Interviewer: The target is a UspA domain-containing protein from Rhodobacterales: MFDNVLLPIDLNHQASWEKALPMGLKLSGTNGTLHLLGIVHDLGAAAIASYLPDGFEERALQKMKADLDAFIAEKLPAGAKAEAHVGHGHVPEHILSAARDLGADVIVMASHPPDELMTFLVGSHADRVVRHADRPVLVVR

The starting minibinder is: QESPEERLREAYEEFRRMIESGKISRIASVRVDKDGILIIELEDGDRIYFNLNLKVIEFEFPER

How does it sit?

Designer: The binder's third strand pairs with the target's strand at Val137 and Val139. Its first helix lies across the target's Met1, Phe2, Leu27 and the loop from Asp134 to Pro136. These structures and the binding effects that follow, however plausible, are computed rather than measured.

Interviewer: True or false: compared with the start, D46N/R47V changes binding very little.

Designer: False; predicted binding improves, and both substitutions are kept. These third-strand positions retain their hydrogen bonds to the target's backbone, while Val47 removes a positive charge near the target's Arg141. Less repulsion is a likely reason, though Asn46 may contribute.

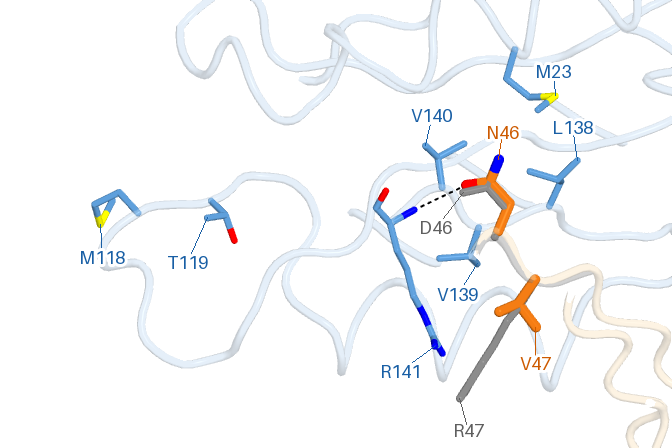
D46N/R47V near target Val139, Val140 and Arg141, with old side chains gray, new ones orange and target residues blue. Here and below, any dashes link polar atoms that lie close in one sampled model; the text follows the consensus of the predictions, so the two can differ.

Interviewer: Does P4V/L8Y/E10K leave binding unchanged?

Designer: No, predicted binding goes up, making this the best design so far. In the first helix, Val4 still meets the target's Asp134, Tyr8 covers target Asp134 to Pro136 as leucine does, and position 10 stays off the interface. The broader ring may fit that loop better, but the contacts don't single out a cause.

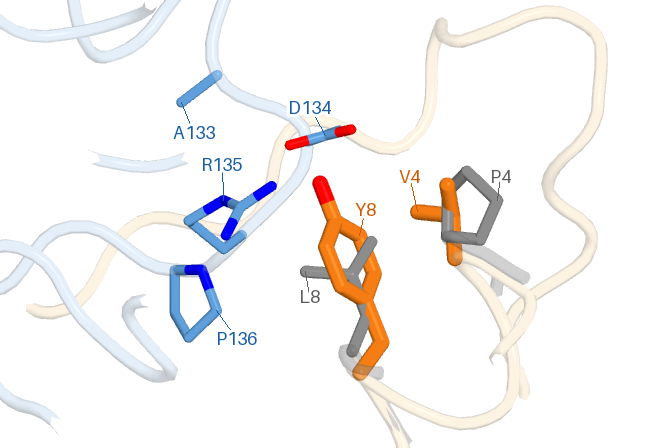
L8Y and P4V beside target Asp134, Arg135 and Pro136.

Interviewer: Explain what R7S/Y8E/I48L does to binding.

Designer: It greatly impairs predicted binding. The helix loses Arg7's salt bridge and hydrogen bond to the target's Asp134, and Glu8 only grazes that loop. On the strand, Leu48 still meets target Leu138, so the helix changes are the likelier cause.

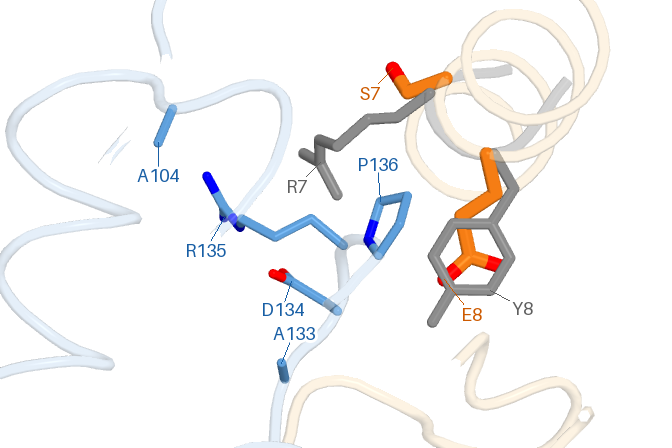
Y8E and R7S beside target Asp134, Arg135 and Pro136.

Interviewer: Does the D35E/N51R variant bind more tightly than the best design so far?

Designer: No; it is predicted to be weaker. The binder's loop residue 35 keeps its salt bridge to target Arg131, and Arg51 on the third strand adds contacts with target His132 and Ala133. However, binder Leu54 leaves target Asp134. That loss, or placing a positive charge beside Arg131, may outweigh the gains.

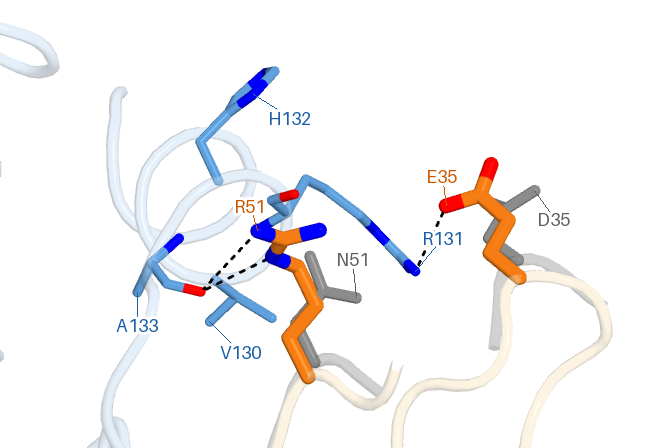
N51R and D35E near target Arg131, His132 and Ala133.

Interviewer: True or false: E14Q/V47I changes binding very little.

Designer: True, as modelled, so neither is kept. In the helix, Gln14 preserves the hydrogen bond to the backbone of target Met1, suggesting that the charge is dispensable. Ile47 reaches target Arg141, while binder Ala11 loses touch with target Phe2.

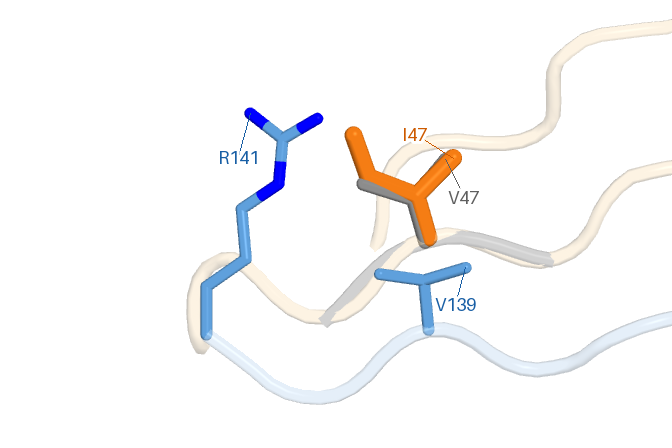
V47I beside target Val139 and Arg141.

Interviewer: Does Y8F/A11I/I24V leave binding unchanged?

Designer: No, predicted binding drops sharply. Phe8, lacking tyrosine's hydroxyl, has no lasting hold on the target's loop, and the binder's shortened loop residue 24 loses target Met23. Ile11 adds target Asp105, but its bulk may shift the helix, since binder Phe15 leaves target Pro136.

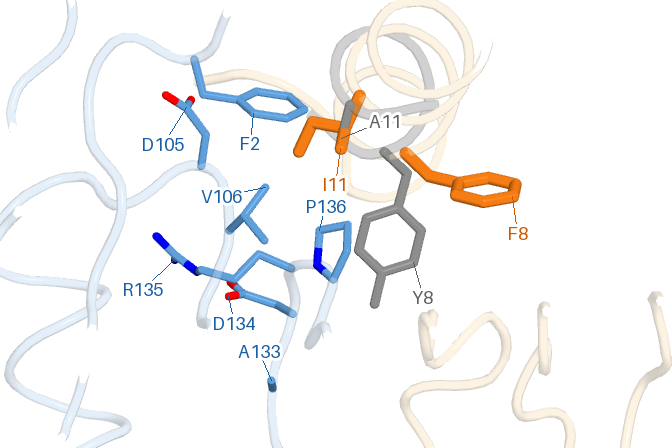
A11I and Y8F near target Phe2, Asp105 and Asp134 to Pro136.

Interviewer: What does Y8Q/I48Y/Y49V do to binding?

Designer: It severely impairs predicted binding. Gln8 retains only target Arg135, and Val49 keeps the strand pairing but loses target Val139. Tyr48 extends to target Pro136 while binder Phe15 loses both that residue and target Phe2, which may reflect crowding between strand and helix.

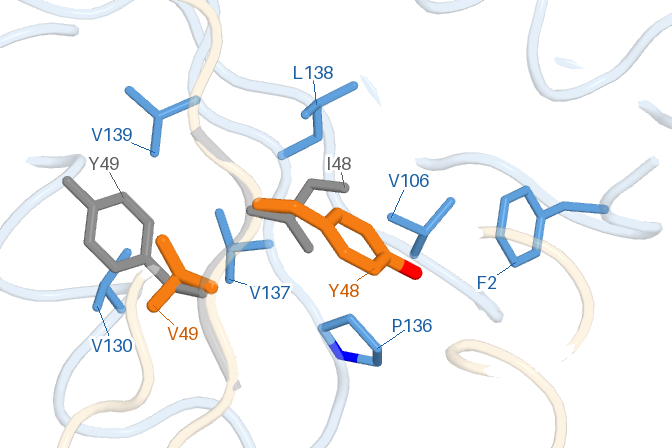
Y49V and I48Y near target Val130, Pro136, Leu138 and Val139.

Interviewer: Does K23E/V30A/E63K bind more tightly than the best design so far?

Designer: No, predicted binding is essentially unchanged. The binder's loop residue 23 trades packing against target Lys26 for a backbone hydrogen bond to it, with no salt bridge despite the opposite charges. Binder positions 30, in the first strand, and 63, near the end, make no lasting contact either way.

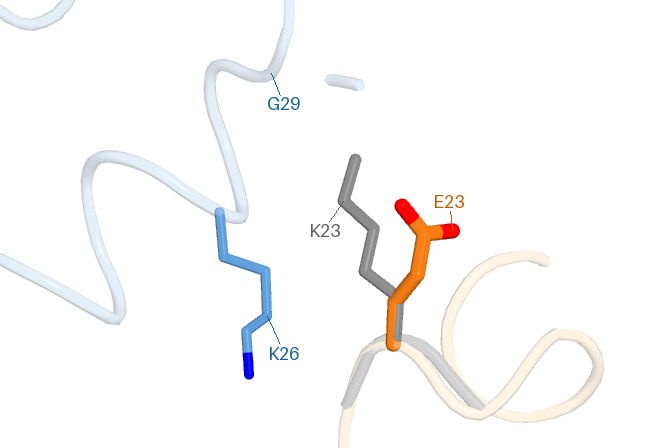
K23E beside target Lys26 and Gly29.

Interviewer: True or false: M18W/I48E changes binding very little.

Designer: False; predicted binding deteriorates greatly, and the binder can no longer be placed reliably. In the best design so far, the helix's Met18 lies against target Met1, Phe2 and Leu27, and the strand's Ile48 against target Leu138. Tryptophan may be too bulky, and burying glutamate against leucine is probably costly.

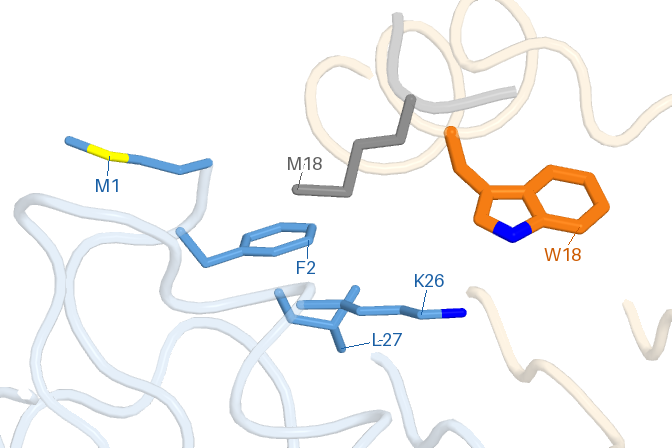
M18W laid onto the earlier design's pose, near target Met1, Phe2 and Leu27.

Interviewer: Does V4S/Y49I leave binding unchanged?

Designer: No, computed binding goes down. Ser4 only brushes the target's Asp134, and Ile49 keeps the strand pairing and target Val130 but falls short of Val139. Both smaller side chains give up packing, so either could be responsible.

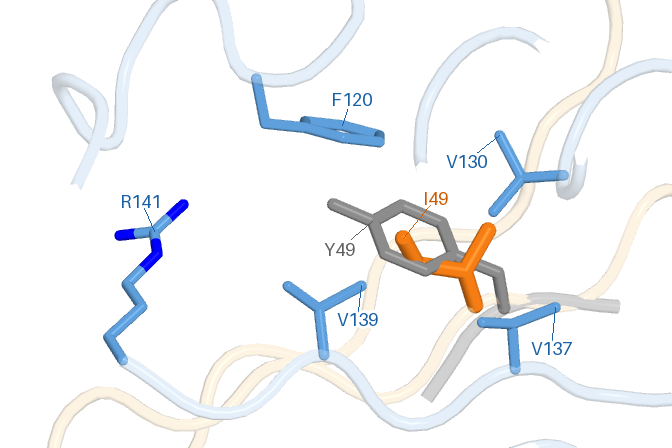
Y49I near target Val130, Val137 and Val139.

Interviewer: Explain the effect of R7L/F15I/V47L.

Designer: It is predicted to impair binding greatly. Leu7 cannot make arginine's salt bridge or hydrogen bond to target Asp134, and Ile15, further along the helix, keeps target Phe2 but loses Pro136. Leu47 gains contact with target Arg141, apparently too little to compensate.

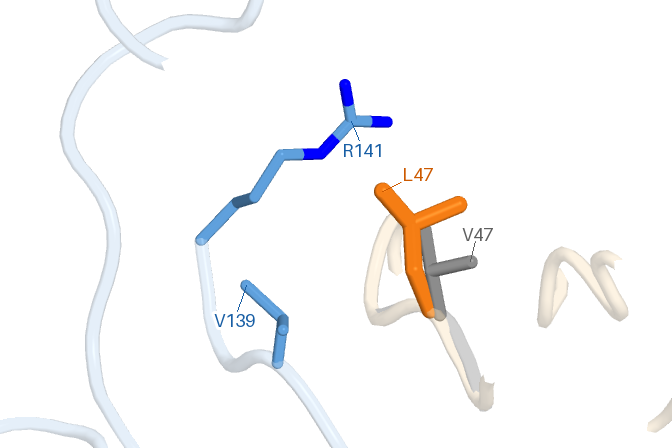
V47L beside target Val139 and Arg141.

Interviewer: Does Y8L/F15Y/K23R bind more tightly than the best design so far?

Designer: No; predicted binding is far weaker. Tyr15 adds target Val106 and Leu138, and Arg23 reaches target Met1 and the backbone of Lys26. But Leu8 loses target Asp134, and binder Arg7 no longer rests against target Arg135. A looser grip on that loop, or Tyr15's hydroxyl in nonpolar surroundings, could explain it.

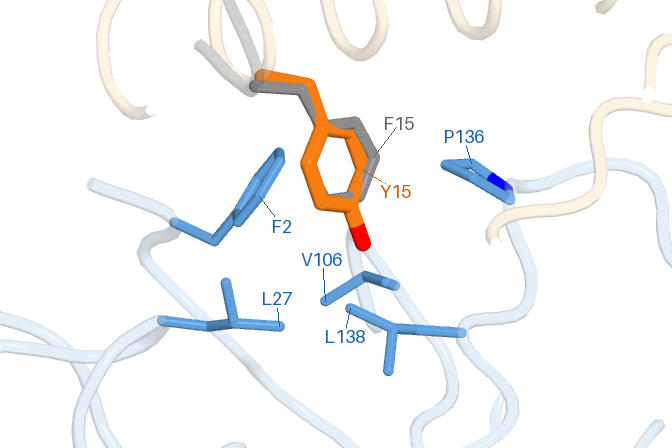
F15Y among target Phe2, Val106, Pro136 and Leu138.

Interviewer: True or false: F15Q/N46Q/V47I changes binding very little.

Designer: False; modelled binding deteriorates badly, and no dependable arrangement emerges. Polar glutamine replaces the binder's Phe15 ring, which lies on target Phe2 and Pro136, making it a natural suspect. Ile47 is tolerated in an earlier variant, but lengthening Asn46 could disturb its hydrogen bond to the backbone of target Arg141.

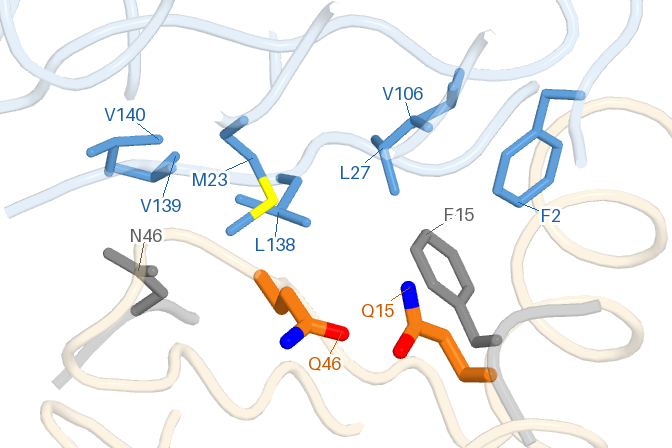
F15Q and N46Q laid onto the earlier design's pose, near target Phe2, Leu138 and Val140.

Interviewer: Does A11T/N46H/F50I leave binding unchanged?

Designer: No, predicted binding falls steeply. Thr11 adds target Asp105, His46 adds target Met23, and Ile50 on the third strand still meets target Pro136, so the contacts don't explain it. As with isoleucine earlier, a branched residue at binder position 11 may crowd the interface.

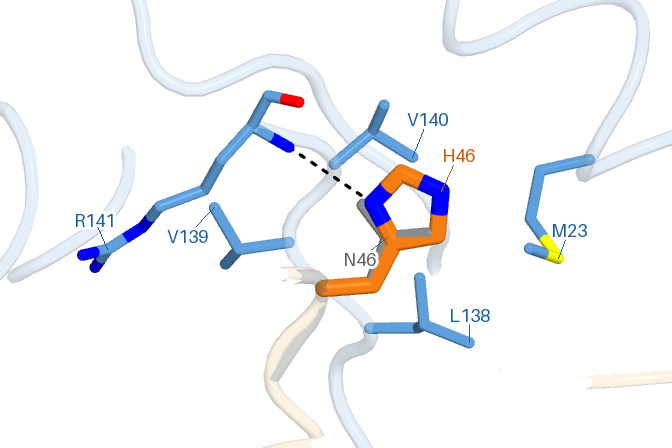
N46H near target Met23, Val140 and Arg141.

Interviewer: Explain what E14F/Y49G does to binding.

Designer: It impairs predicted binding. Gly49 keeps the backbone hydrogen bond to target Val137 but has no side chain to cover Val130 and Val139. Phe14 gains target Leu27 while giving up the hydrogen bond to target Met1, and binder Met18 slips off target Met1 and Phe2. Either site may contribute.

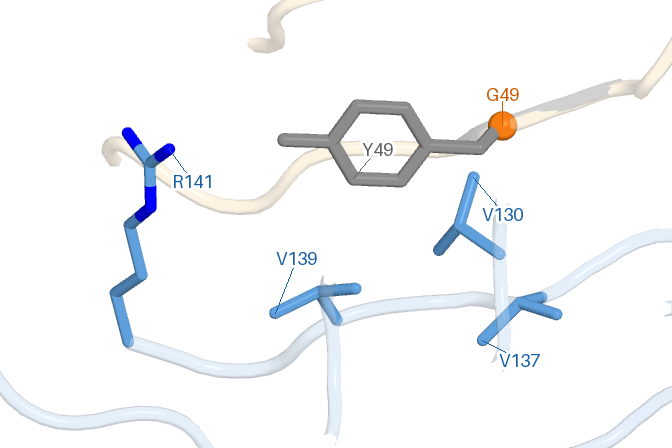
Y49G near target Val130, Val137 and Val139.

Interviewer: Does the D33K/Y49W variant bind more tightly than the best design so far?

Designer: No; binding is expected to be weaker. Trp49 keeps tyrosine's partners, and first-strand position 33 has no lasting contact in either design, though binder Leu54 loses target Asp134. The cause is unclear. Binder Asp33 pairs with target Arg131 in the starting design, so lysine there might be repelled.

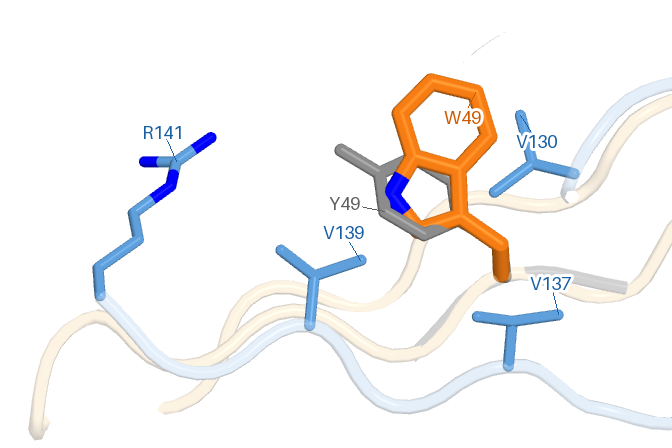
Y49W near target Val130, Val137 and Val139.

Interviewer: True or false: M18L/V47N changes binding very little.

Designer: True, by prediction. Leu18 loses target Met1 but still offers a nonpolar surface to target Phe2 and Leu27. Asn47 preserves the hydrogen bond with target Val139, which runs between backbones and so probably asks little of the side chain.

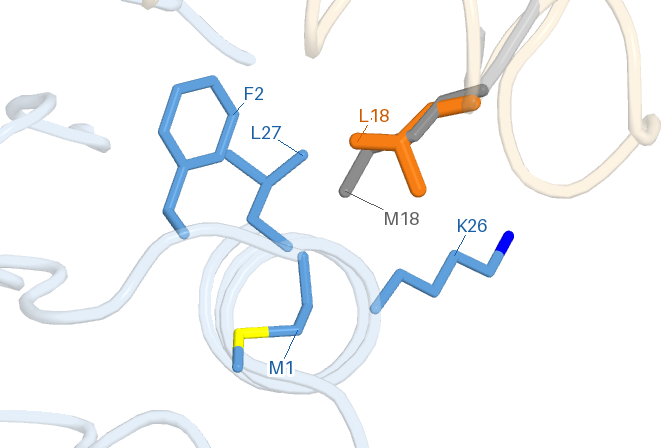
M18L near target Met1, Phe2 and Leu27.

Interviewer: Does I37V/Y49F leave binding unchanged?

Designer: Yes, predicted binding is about the same. Second-strand residue 37 only skims target Val130 and Arg131 in either form. Phe49 keeps the strand pairing, covers target Val130 and Val139, and adds Leu117, suggesting that the ring matters more here than the hydroxyl.

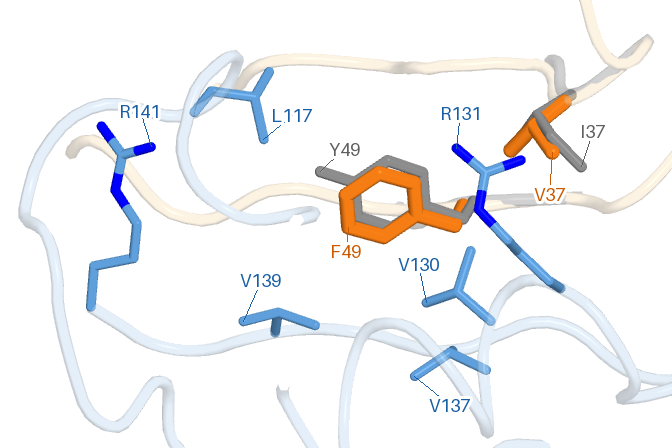
Y49F and I37V near target Leu117, Val130, Arg131 and Val139.

Interviewer: What does K23E/I24L/V47T do to binding?

Designer: It leaves predicted binding essentially unchanged. Glu23 again makes a backbone hydrogen bond to target Lys26, Leu24 takes over isoleucine's contact with target Met23, and Thr47 stays paired with target Val139. Binder Met18 moves from target Met1 and Phe2 toward Lys26 with no evident net cost.

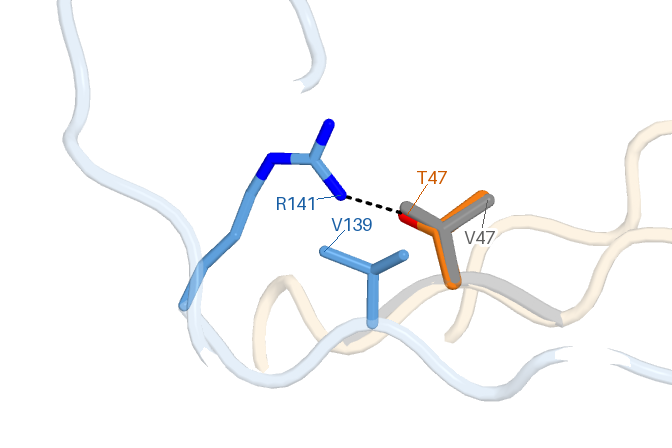
V47T beside target Val139 and Arg141.

Interviewer: Which design is best overall?

Designer: The second variant, carrying P4V/L8Y/E10K/D46N/R47V. It is predicted to bind better than the start, with a confidently modelled interface. Its sequence is: QESVEERYRKAYEEFRRMIESGKISRIASVRVDKDGILIIELEDGNVIYFNLNLKVIEFEFPER

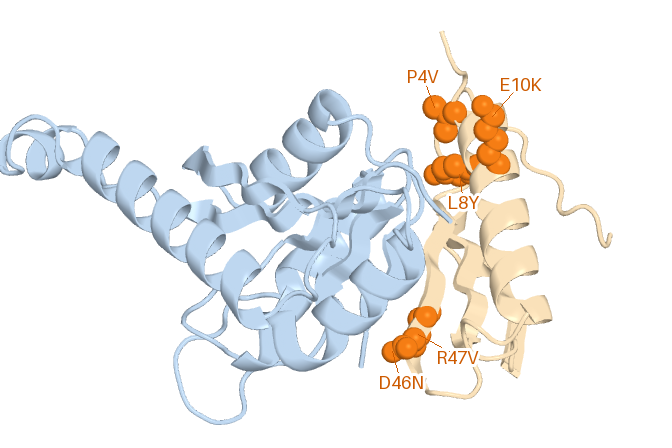
The whole final complex, with the target pale blue, the binder pale orange and side chains that differ from the start as orange spheres.

Interviewer: What does this target want from a binder?

Designer: The predictions favor a strand paired with the target's Val137 and Val139, and a helix gripping the neighboring loop. Every variant combines substitutions, so individual preferences are inferences.

On the binder's helix, they favor Arg7 for the salt bridge to target Asp134, Tyr8 against that loop, a small Ala11, and Phe15 on target Phe2 and Pro136. Binder position 14 accepts glutamate or glutamine, and 18 methionine or leucine.

On the binder's strand, they favor Asn46 and an uncharged residue at 47, near target Arg141. Next come nonpolar Ile48 against target Leu138, tyrosine or phenylalanine at 49 to span target Val130 and Val139, and Phe50 on target Pro136.

They argue against positive charges near the target's Arg131 and Arg141. On the binder, they also discourage polar groups at 15 or 48, extra bulk at 11 or 18, a smaller residue or tryptophan at 49, and giving up Arg7 or Tyr8.